The target is a nucleotidyl transferase AbiEii/AbiGii toxin family protein from Paenibacillaceae.

Target sequence: MSEIRNIPASVAERLKNIAKQSGKAFDLLLLLYFQERFLYRLSISEFREKFVLKGGLFLFSLTQFKARPTKDIDFLARQIANDIEYIKTAFEKICNLPIEEDGVHFDATGITAERIKEDADYEGIRIKIPSLLGRMRKVLQLDIGFGDVIVPKPQIIDYPVLLNMEAPSIQAYSTE

Starting minibinder: MLKEIQEKTNKALELMDKDPENDDAYAALKKLKALEKRYKEGNEEEKEKVKKEYEEVDKEYFQ

Folding the sequences together gives this model.
């Protein structure tokens, strides 16, 4: 039996075991895994300081699983243009980072970007990323805001991991 | 036409997310993204070919 021939299948098996042991739905764990592994790529990309994690996923990271995770990743964009093609290109570059150890493929060719309303003065951007673990697929949704209030100094957090992989070290809202 | 391709691309993404093992939804997504690129970059003859191919993708995956 080859232990490392098929990384996506090995990861899927480990996630299924966590689902059985924890009672959580496998679909939820698959989504959480994709979110974690995307945040890892952000953390080692040239855009690490441009996107600050906020919202429910940030709260999830602080509470060690007490808060319910959200399906969406919410970011505040800093020092980067509010331009839909420029933002789409940034996420394409993040997705194309050559990371093979976690078994995840983010399909940059399938990325969609569309405007969303944030408030009266600003429009945000919604990014959807086809995310694959072998044949198992989810769609990550990222909502990028630009016109938030004056943001307190962001803090660096280590995002919790499911499978003892390198943790994402990312910028997030500071909390008091 | 471009709007129609983009709307069906979002539908394919919804179907993918609903069922992680839906191979057809991912196949449709990839075909629609290729059609979008060809439509944006192509001349009028290519745009007409894309329209015809879109109708086949729509029929095969969404009808």
């Amino acid at each position: 039996m080859s232990e490392i021939r098929n990384i996506p299948a090995s990861v899927a098996e480990r996630l299924k075991n966590i689902a059985k042991q924890s009672g959580k739905a496998f679909d939820l764990l698959l989504l959480l895994y994709f979110q974690e592994r995307f945040l890892y790529r952000l953390s080692i990309s040239e855009f690490r300081e441009k996107f600050v994690l906020k919202g429910g996923l940030f709260l999830f990271s602080l509470t060690q699983f007490k808060a319910r995770p959200t399906k969406d990743i919410d970011f505040l964009a800093r020092q980067i243009a509010n331009d839909i093609e420029y933002i789409k290109t940034a996420f394409e570059k993040i997705c194309n980072l050559p990371i093979e150890e976690d078994g995840v493929h983010f399909d940059a060719t399938g990325i969609t970007a569309e405007r969303i309303k944030e408030d009266a003065d600003y429009e945000g951007i919604r990014i959807k990323i086809p995310s694959l673990l072998g044949r198992m697929r989810k769609v990550l949704q990222l909502d990028i805001g630009f016109g938030d209030v004056i943001v307190p100094k962001p803090q660096i957090i280590d995002y919790p991991v499911l499978l003892n992989m390198e943790a994402p070290s990312i910028q997030a809202y500071s909390t008091e | 036409m471009l709007k129609e391709i983009q709307e069906k691309t979002n539908k394919a993404l919804e179907l993918m997310d609903k069922d992680p093992e839906n191979d057809d939804a991912y196949a449709a997504l990839k075909k629609l993204k290729a059609l979008e690129k060809r439509y944006k970059e192509g001349n009028e003859e290519e745009k007409e070919k894309v329209k015809k191919e879109y109708e086949e993708v729509d029929k095969e995956y969404f009808q």

Nothing here was measured: every structure and every effect on binding comes from computational prediction.

## Mutant 1: L13V/K33I

Should L13V/K33I be made, recognition of the target is predicted to deteriorate sharply. In the starting design, L13 on the binder's first helix rests against target T112, K128 and V139. K33, on the second helix, lies against target G110 and hydrogen-bonds to the backbone of I111, though it sits near the like-charged K88.

The mutant has no reliable docked position. Valine shortens the reach of position 13, isoleucine cannot make lysine's side-chain hydrogen bond, and both are β-branched, which helices tend to disfavor. Either mutation could be responsible. The starting sequence remains the working design, the one to beat.

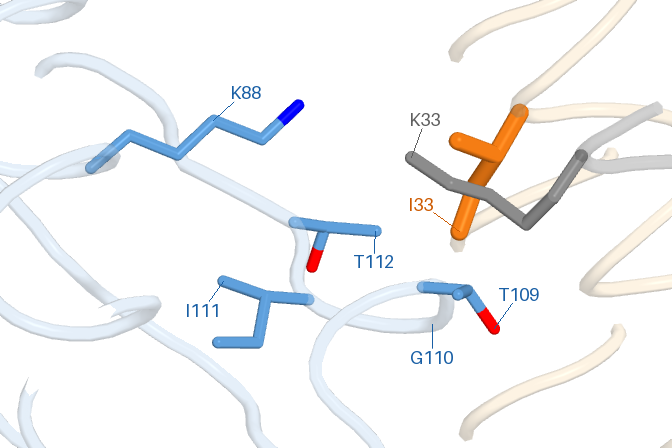
K33I near target K88, G110 and I111, with the old side chain in gray, the new one in orange and target residues in blue. Only one of the repeated predictions is pictured each time, with dashes for its possible hydrogen bonds; the description keeps to bonds found in a majority of the models.

## Mutant 2: N10Q/D17N

With N10Q/D17N, the binder is predicted to hold the target more tightly. Both positions are on the first helix. N10 only grazes the target, whereas glutamine, one carbon longer, hydrogen-bonds to target T112 and K128. N17 gives up the salt bridge from D17 to target K138, but keeps the hydrogen bonds involving the K138 and V139 backbone and still rests on V139.

The salt bridge is evidently dispensable in this pairing, although we cannot say which mutation supplies the gain. Both enter the working design.

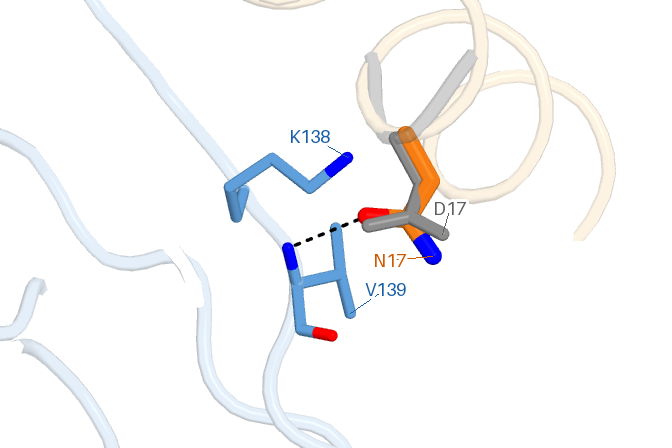
D17N beside target K138 and V139.

## Mutant 3: M16V/P20K

In silico, the affinity of M16V/P20K falls far below that of the working design. Binder M16, on the first helix, lies against target R137 and V139. P20, in the loop between the helices, touches target R137 and K138 and makes a backbone-to-backbone hydrogen bond with R137.

No convincing complex emerges. Valine may be too short to replace methionine, and lysine brings positive charge to an already basic stretch of the target. Neither mutation is kept.

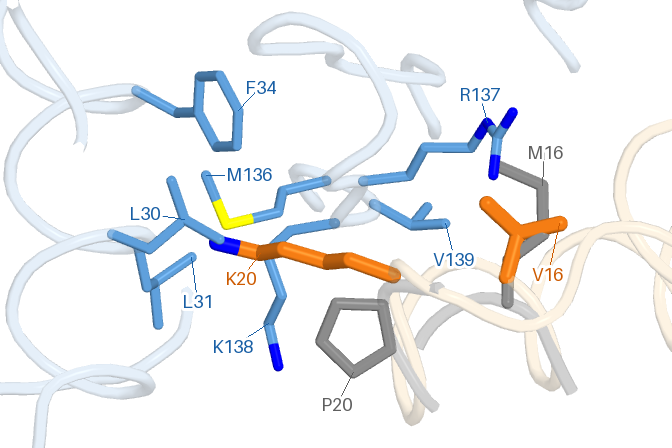
P20K and M16V near target M136, R137, K138 and V139, with the mutant overlaid on the earlier design's pose.

## Mutant 4: P20M/N22D

If P20M/N22D is introduced, binding is expected to improve. M20 retains the backbone hydrogen bond to target R137, while its long, flexible side chain reaches target F26 and D27, on a helix, as well as M136. Loop position 22 only brushes target R137, whether it is asparagine or aspartate.

The new, largely nonpolar packing is the likelier explanation, though extra negative charge near an arginine could also help. Both mutations are carried forward.

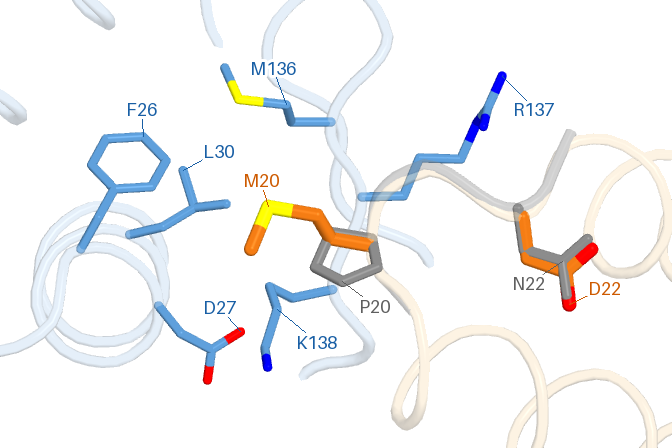
P20M and N22D with target F26, D27, M136 and R137.

## Mutant 5: M20P

For M20P, the predicted verdict is an impaired binder. Proline keeps the backbone hydrogen bond to target R137 but loses the packing against F26, D27 and M136.

Because D22 stays in place, this reversal isolates position 20. Methionine contributes in its own right, probably by covering surface that the compact proline ring cannot reach. The working design keeps M20.

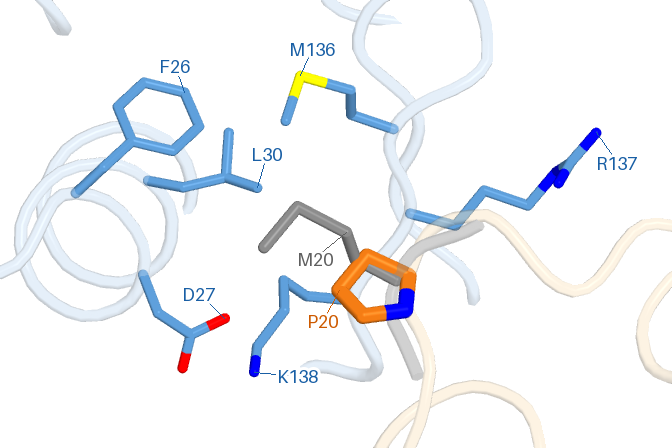
M20P facing target F26, D27, M136 and R137.

## Mutant 6: L13M

Should L13M be made, modelled recognition of the target improves. Methionine preserves leucine's contacts with target T112, K128 and V139 and adds P130.

These residues lie on the target's strands, and a longer, unbranched side chain seems better able to spread across them. As the only mutation, L13M earns the credit, and it joins the working design.

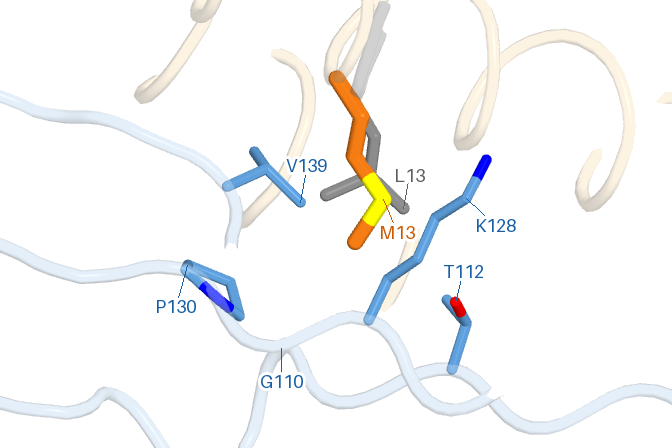
L13M among target T112, K128, P130 and V139.

## Mutant 7: Q10K/D23S

The Q10K/D23S binder is predicted to hold the target far more loosely. In the working design, Q10 hydrogen-bonds to target T112 and K128, and D23, on the second helix, forms salt bridges with target R135 and R137.

The mutant cannot be placed with confidence. Serine removes the charge that pairs with the arginines, while lysine puts a positive charge near target K128. Both are plausible liabilities, and both are discarded.

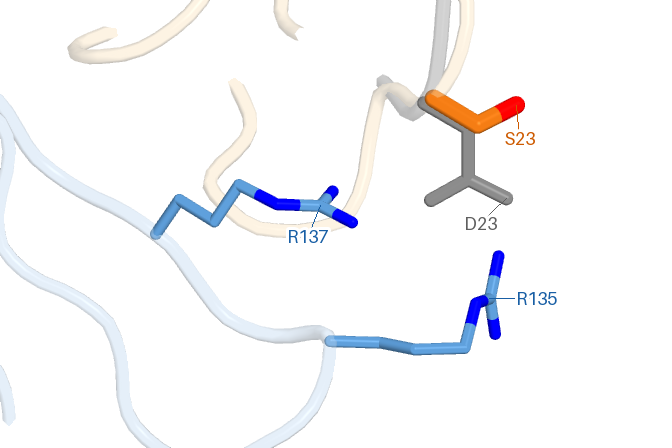
D23S beside target R135 and R137, with the mutant overlaid on the earlier design's pose.

## Mutant 8: M20P/E21Y

The computed affinity of M20P/E21Y declines relative to the working design. Proline still meets target M136 and R137 but no longer reaches F26 and D27. Next door in the loop, binder E21 normally forms a salt bridge with target R135 and leans on M136. Tyrosine touches both but has no charge to offer.

Binder N17 regains a backbone hydrogen bond with target K138, without rescuing the mutant. Since M20P is harmful alone, the cost of E21Y remains uncertain. The working design stands.

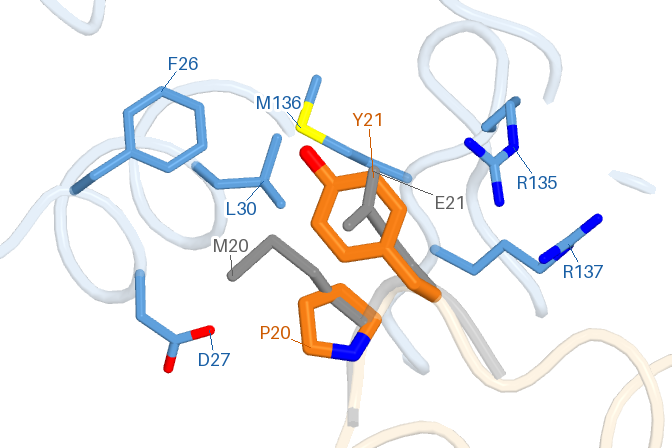
M20P and E21Y near target F26, D27, R135 and M136.

## Mutant 9: M20Y/L29F

If M20Y/L29F is introduced, the prediction is weaker binding. Y20 keeps methionine's contacts and adds target L30. On the second helix, F29 keeps leucine's contact with target P130 and adds G110. Binder N17 also picks up the backbone hydrogen bond with K138.

The losses appear elsewhere: binder Q10 no longer bonds to target T112, M13 leaves P130, and K30 stops packing against D107. A bulky ring may be nudging the helices out of place. Extra contact at a mutated site does not guarantee a better interface, and neither mutation is adopted.

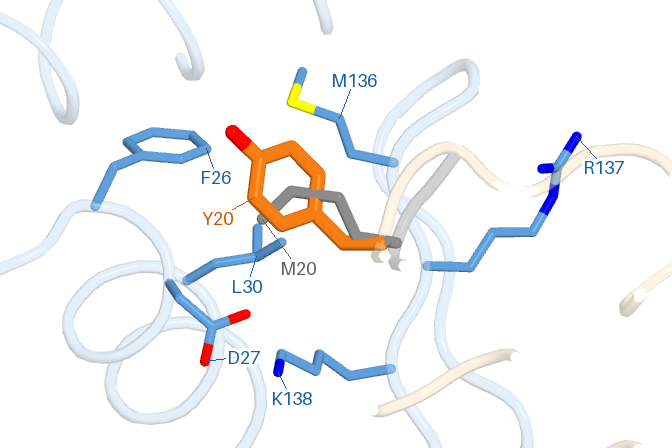
M20Y against target F26, D27, L30 and M136.

## Mutant 10: D23V

D23V is predicted to give a severely impaired binder, and its docking is too uncertain to interpret. Valine is close to aspartate in size but cannot form the salt bridges to target R135 and R137.

This single mutation suggests that the charge pairing anchors the interface, though valine's poor fit in helices may contribute. It also suggests that D23S could account for mutant 7. D23 stays.

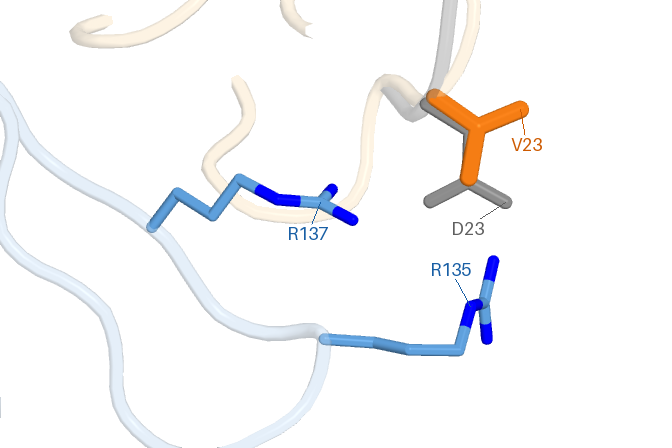
D23V beside target R135 and R137, with the mutant overlaid on the earlier design's pose.

## Mutant 11: D23Y

Should D23Y be made, recognition is expected to deteriorate drastically. An aromatic ring can stack against arginine, and a hydroxyl can accept a hydrogen bond, yet tyrosine yields no trustworthy complex.

Small polar, nonpolar and aromatic replacements have all now accompanied large predicted losses. What they share is the missing negative charge beside target R135 and R137. The working design again retains D23.

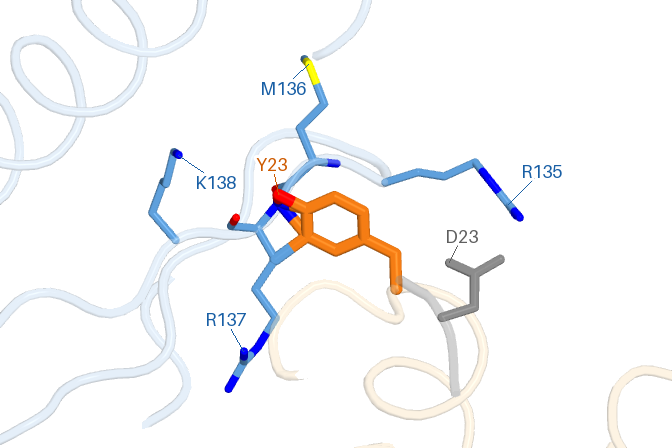
D23Y near target R135, M136, R137 and K138.

## Mutant 12: Q10T/M20Y

With Q10T/M20Y, predicted binding is about as tight as that of the working design. The shorter T10 loses the hydrogen bonds to target T112 and K128, making only glancing contact with the latter. Y20 again covers target F26, D27, L30 and M136, and binder N17 gains the backbone hydrogen bond with K138.

Gains may offset losses, or both mutations may be nearly neutral. Either way, the Q10 hydrogen bonds are not indispensable, and tyrosine is tolerable at position 20, which casts suspicion on L29F in mutant 9. The working design is unchanged.

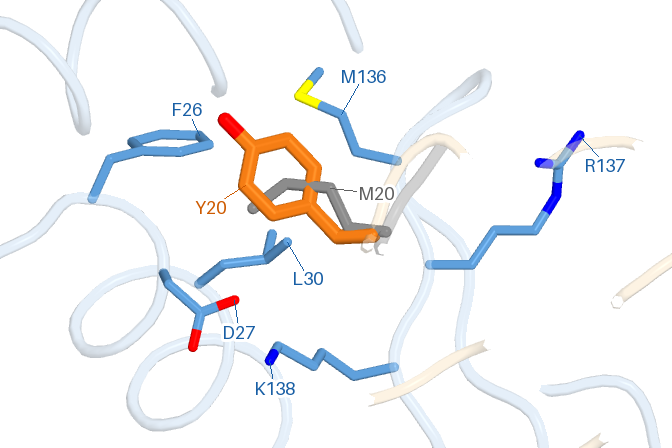
M20Y with target F26, D27, L30 and M136.

## Mutant 13: M16I/E21D

In silico, affinity drops steeply for M16I/E21D, and no dependable binding mode is found. Isoleucine is hydrophobic, but shorter and stiffer than the methionine that lies across target R137 and V139. Aspartate keeps the charge of binder E21 but may fall short of target R135.

Both mutants with a β-branched residue at position 16 fare very badly, whereas the one carrying E21Y still docks. That points toward M16I without isolating it. Neither mutation is kept.

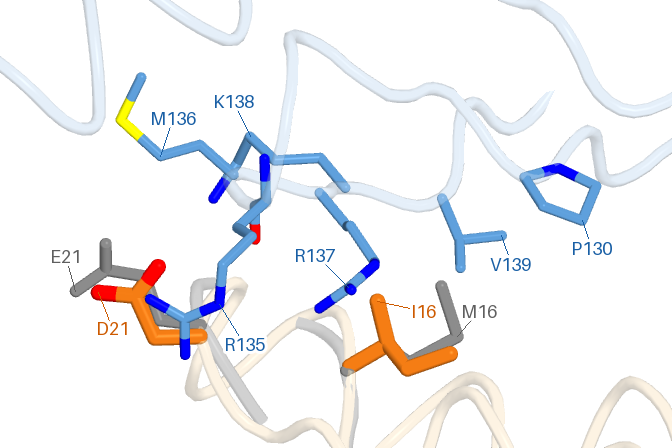
M16I and E21D near target R135, M136, R137 and V139, with the mutant overlaid on the earlier design's pose.

## Mutant 14: Y26E/K30Y

If Y26E/K30Y is introduced, a major impairment of binding is predicted. Both second-helix residues normally engage D107 in a target loop. Binder Y26 hydrogen-bonds to it while resting on target L132 and R137, and binder K30 lies against it and forms a salt bridge.

The mutant finds no credible position on the target. It loses the ring at 26 and the positive charge at 30, and brings a negative charge toward D107, any of which could matter. The working design keeps Y26 and K30.

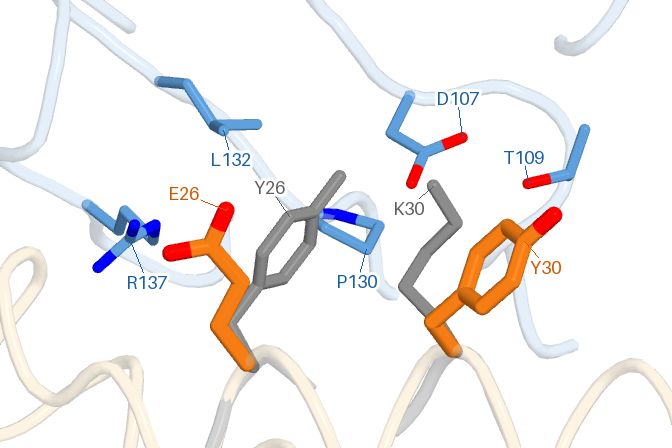
Y26E and K30Y near target D107, L132 and R137, with the mutant overlaid on the earlier design's pose.

## Mutant 15: T9V/L29F

For T9V/L29F, the computed verdict is a weaker binder. Position 9, on the first helix, hardly meets target T112 with either side chain. F29 again contacts target G110 and P130, and binder M20 gains target L30.

The losses of mutant 9 recur: binder Q10 with target T112, M13 with P130, and the packing of K30 on D107. L29F is the shared mutation, so phenylalanine is probably too bulky here. Both mutations are dropped.

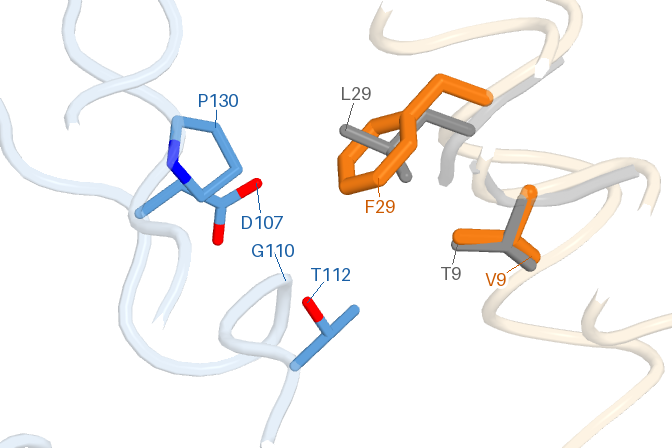
L29F and T9V near target D107, G110, T112 and P130.

## Mutant 16: N17Q/M20Q

Should N17Q/M20Q be made, recognition is predicted to worsen. Q17 engages target V139 just as asparagine does. Q20 keeps the backbone hydrogen bond to target R137 and touches L30, but loses F26, D27 and M136. Binder E21 also slips off M136.

Glutamine is about as long as methionine, so its polar tip is the likely problem on this mostly nonpolar patch, although N17Q is not tested separately. The working design stays as it is.

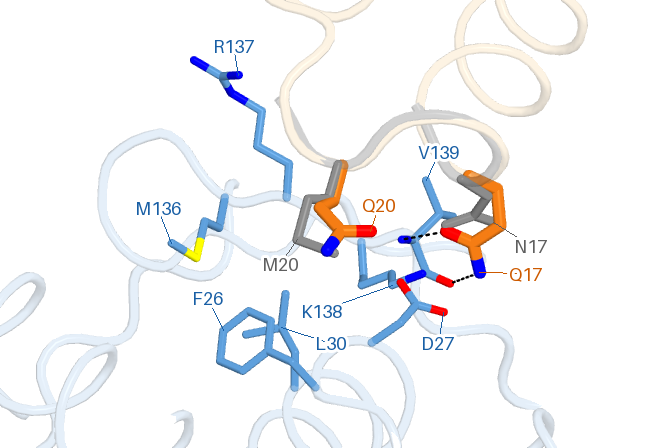
M20Q and N17Q near target F26, D27, L30, M136 and V139.

## Mutant 17: K30L

With K30L, the binder is expected to grip the target much more loosely, and the predicted placement is unreliable. Leucine suits a helix and could offer some packing, but it cannot replace the salt bridge to target D107.

This lone mutation argues that the positive charge matters, in keeping with mutant 14. K30 is retained.

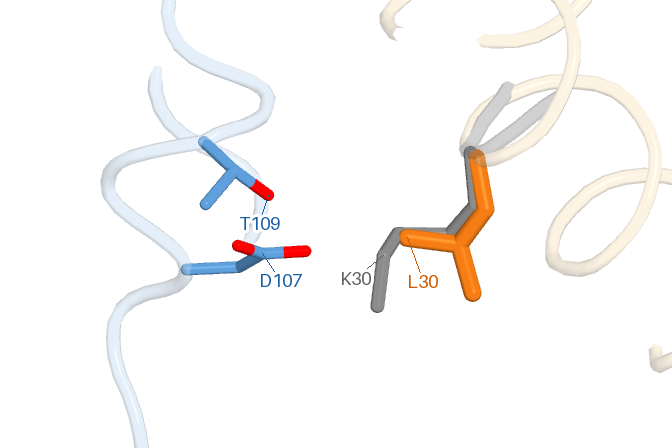
K30L near target D107 and T109, with the mutant overlaid on the earlier design's pose.

## Mutant 18: N17E/M20P

The modelled affinity of N17E/M20P is far below that of the working design. E17 still touches target V139, but trades the hydrogen bond to its backbone for packing and a salt bridge with K128. P20 stays with target R137 and loses F26, D27 and M136.

The binder appears to shift. Its Y26 meets target P130, L29 meets G110, and K40 pairs with E85, while Q10 loses its hydrogen bonds and M16 leaves R137. The decline exceeds that of M20P alone, suggesting that N17E adds harm despite the new salt bridges. Neither mutation is kept.

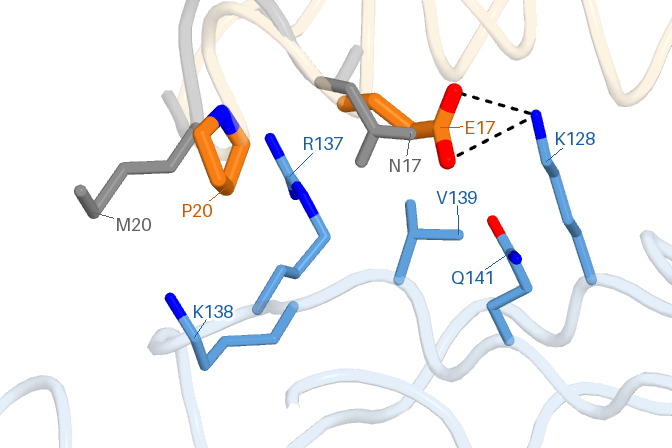
M20P and N17E near target K128, R137 and V139, with the earlier binder overlaid on the new pose.

## The final design

The best design overall is mutant 6, which carries N10Q/L13M/D17N/P20M/N22D. It has a confidently modelled interface and is predicted to bind far better than the starting design.

Final sequence: MLKEIQEKTQKAMELMNKDMEDDDAYAALKKLKALEKRYKEGNEEEKEKVKKEYEEVDKEYFQ

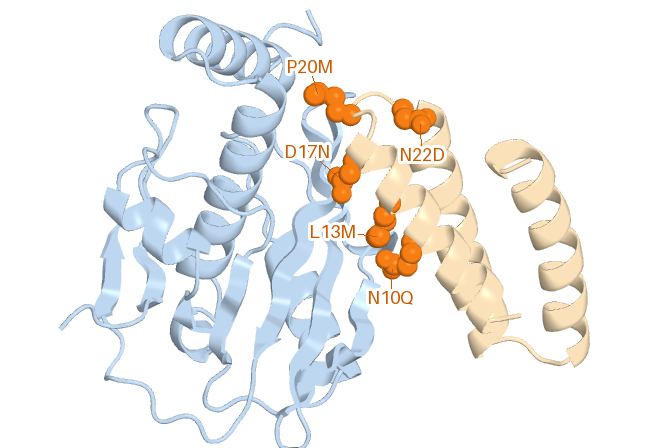
The whole final complex, with the target in pale blue, the binder in pale orange and side chains that differ from the start as orange spheres.

## What this target wants

The predictions favor complementary charges on the binder's second helix: aspartate at 23 for target R135 and R137, and lysine at 30 for target D107. Neutral replacements at either position cause large predicted losses. Binder Y26, E21 and K33 also make polar contacts worth preserving, though none is mutated alone.

For packing, they favor long, flexible, nonpolar side chains. Methionine at 13 spans target T112, K128, P130 and V139, and methionine at 16 covers R137 and V139. Methionine at 20 reaches target F26, D27 and M136, with tyrosine a possible alternative. Neutral amides suit positions 10 and 17, although 10 appears to have some latitude.

The predictions disfavor proline at 20 and, on the less direct evidence of paired mutations, glutamine at 20, β-branched residues at 16, glutamate at 17 and phenylalanine in place of leucine at 29. An added contact is worth little if it displaces those already holding the binder in position.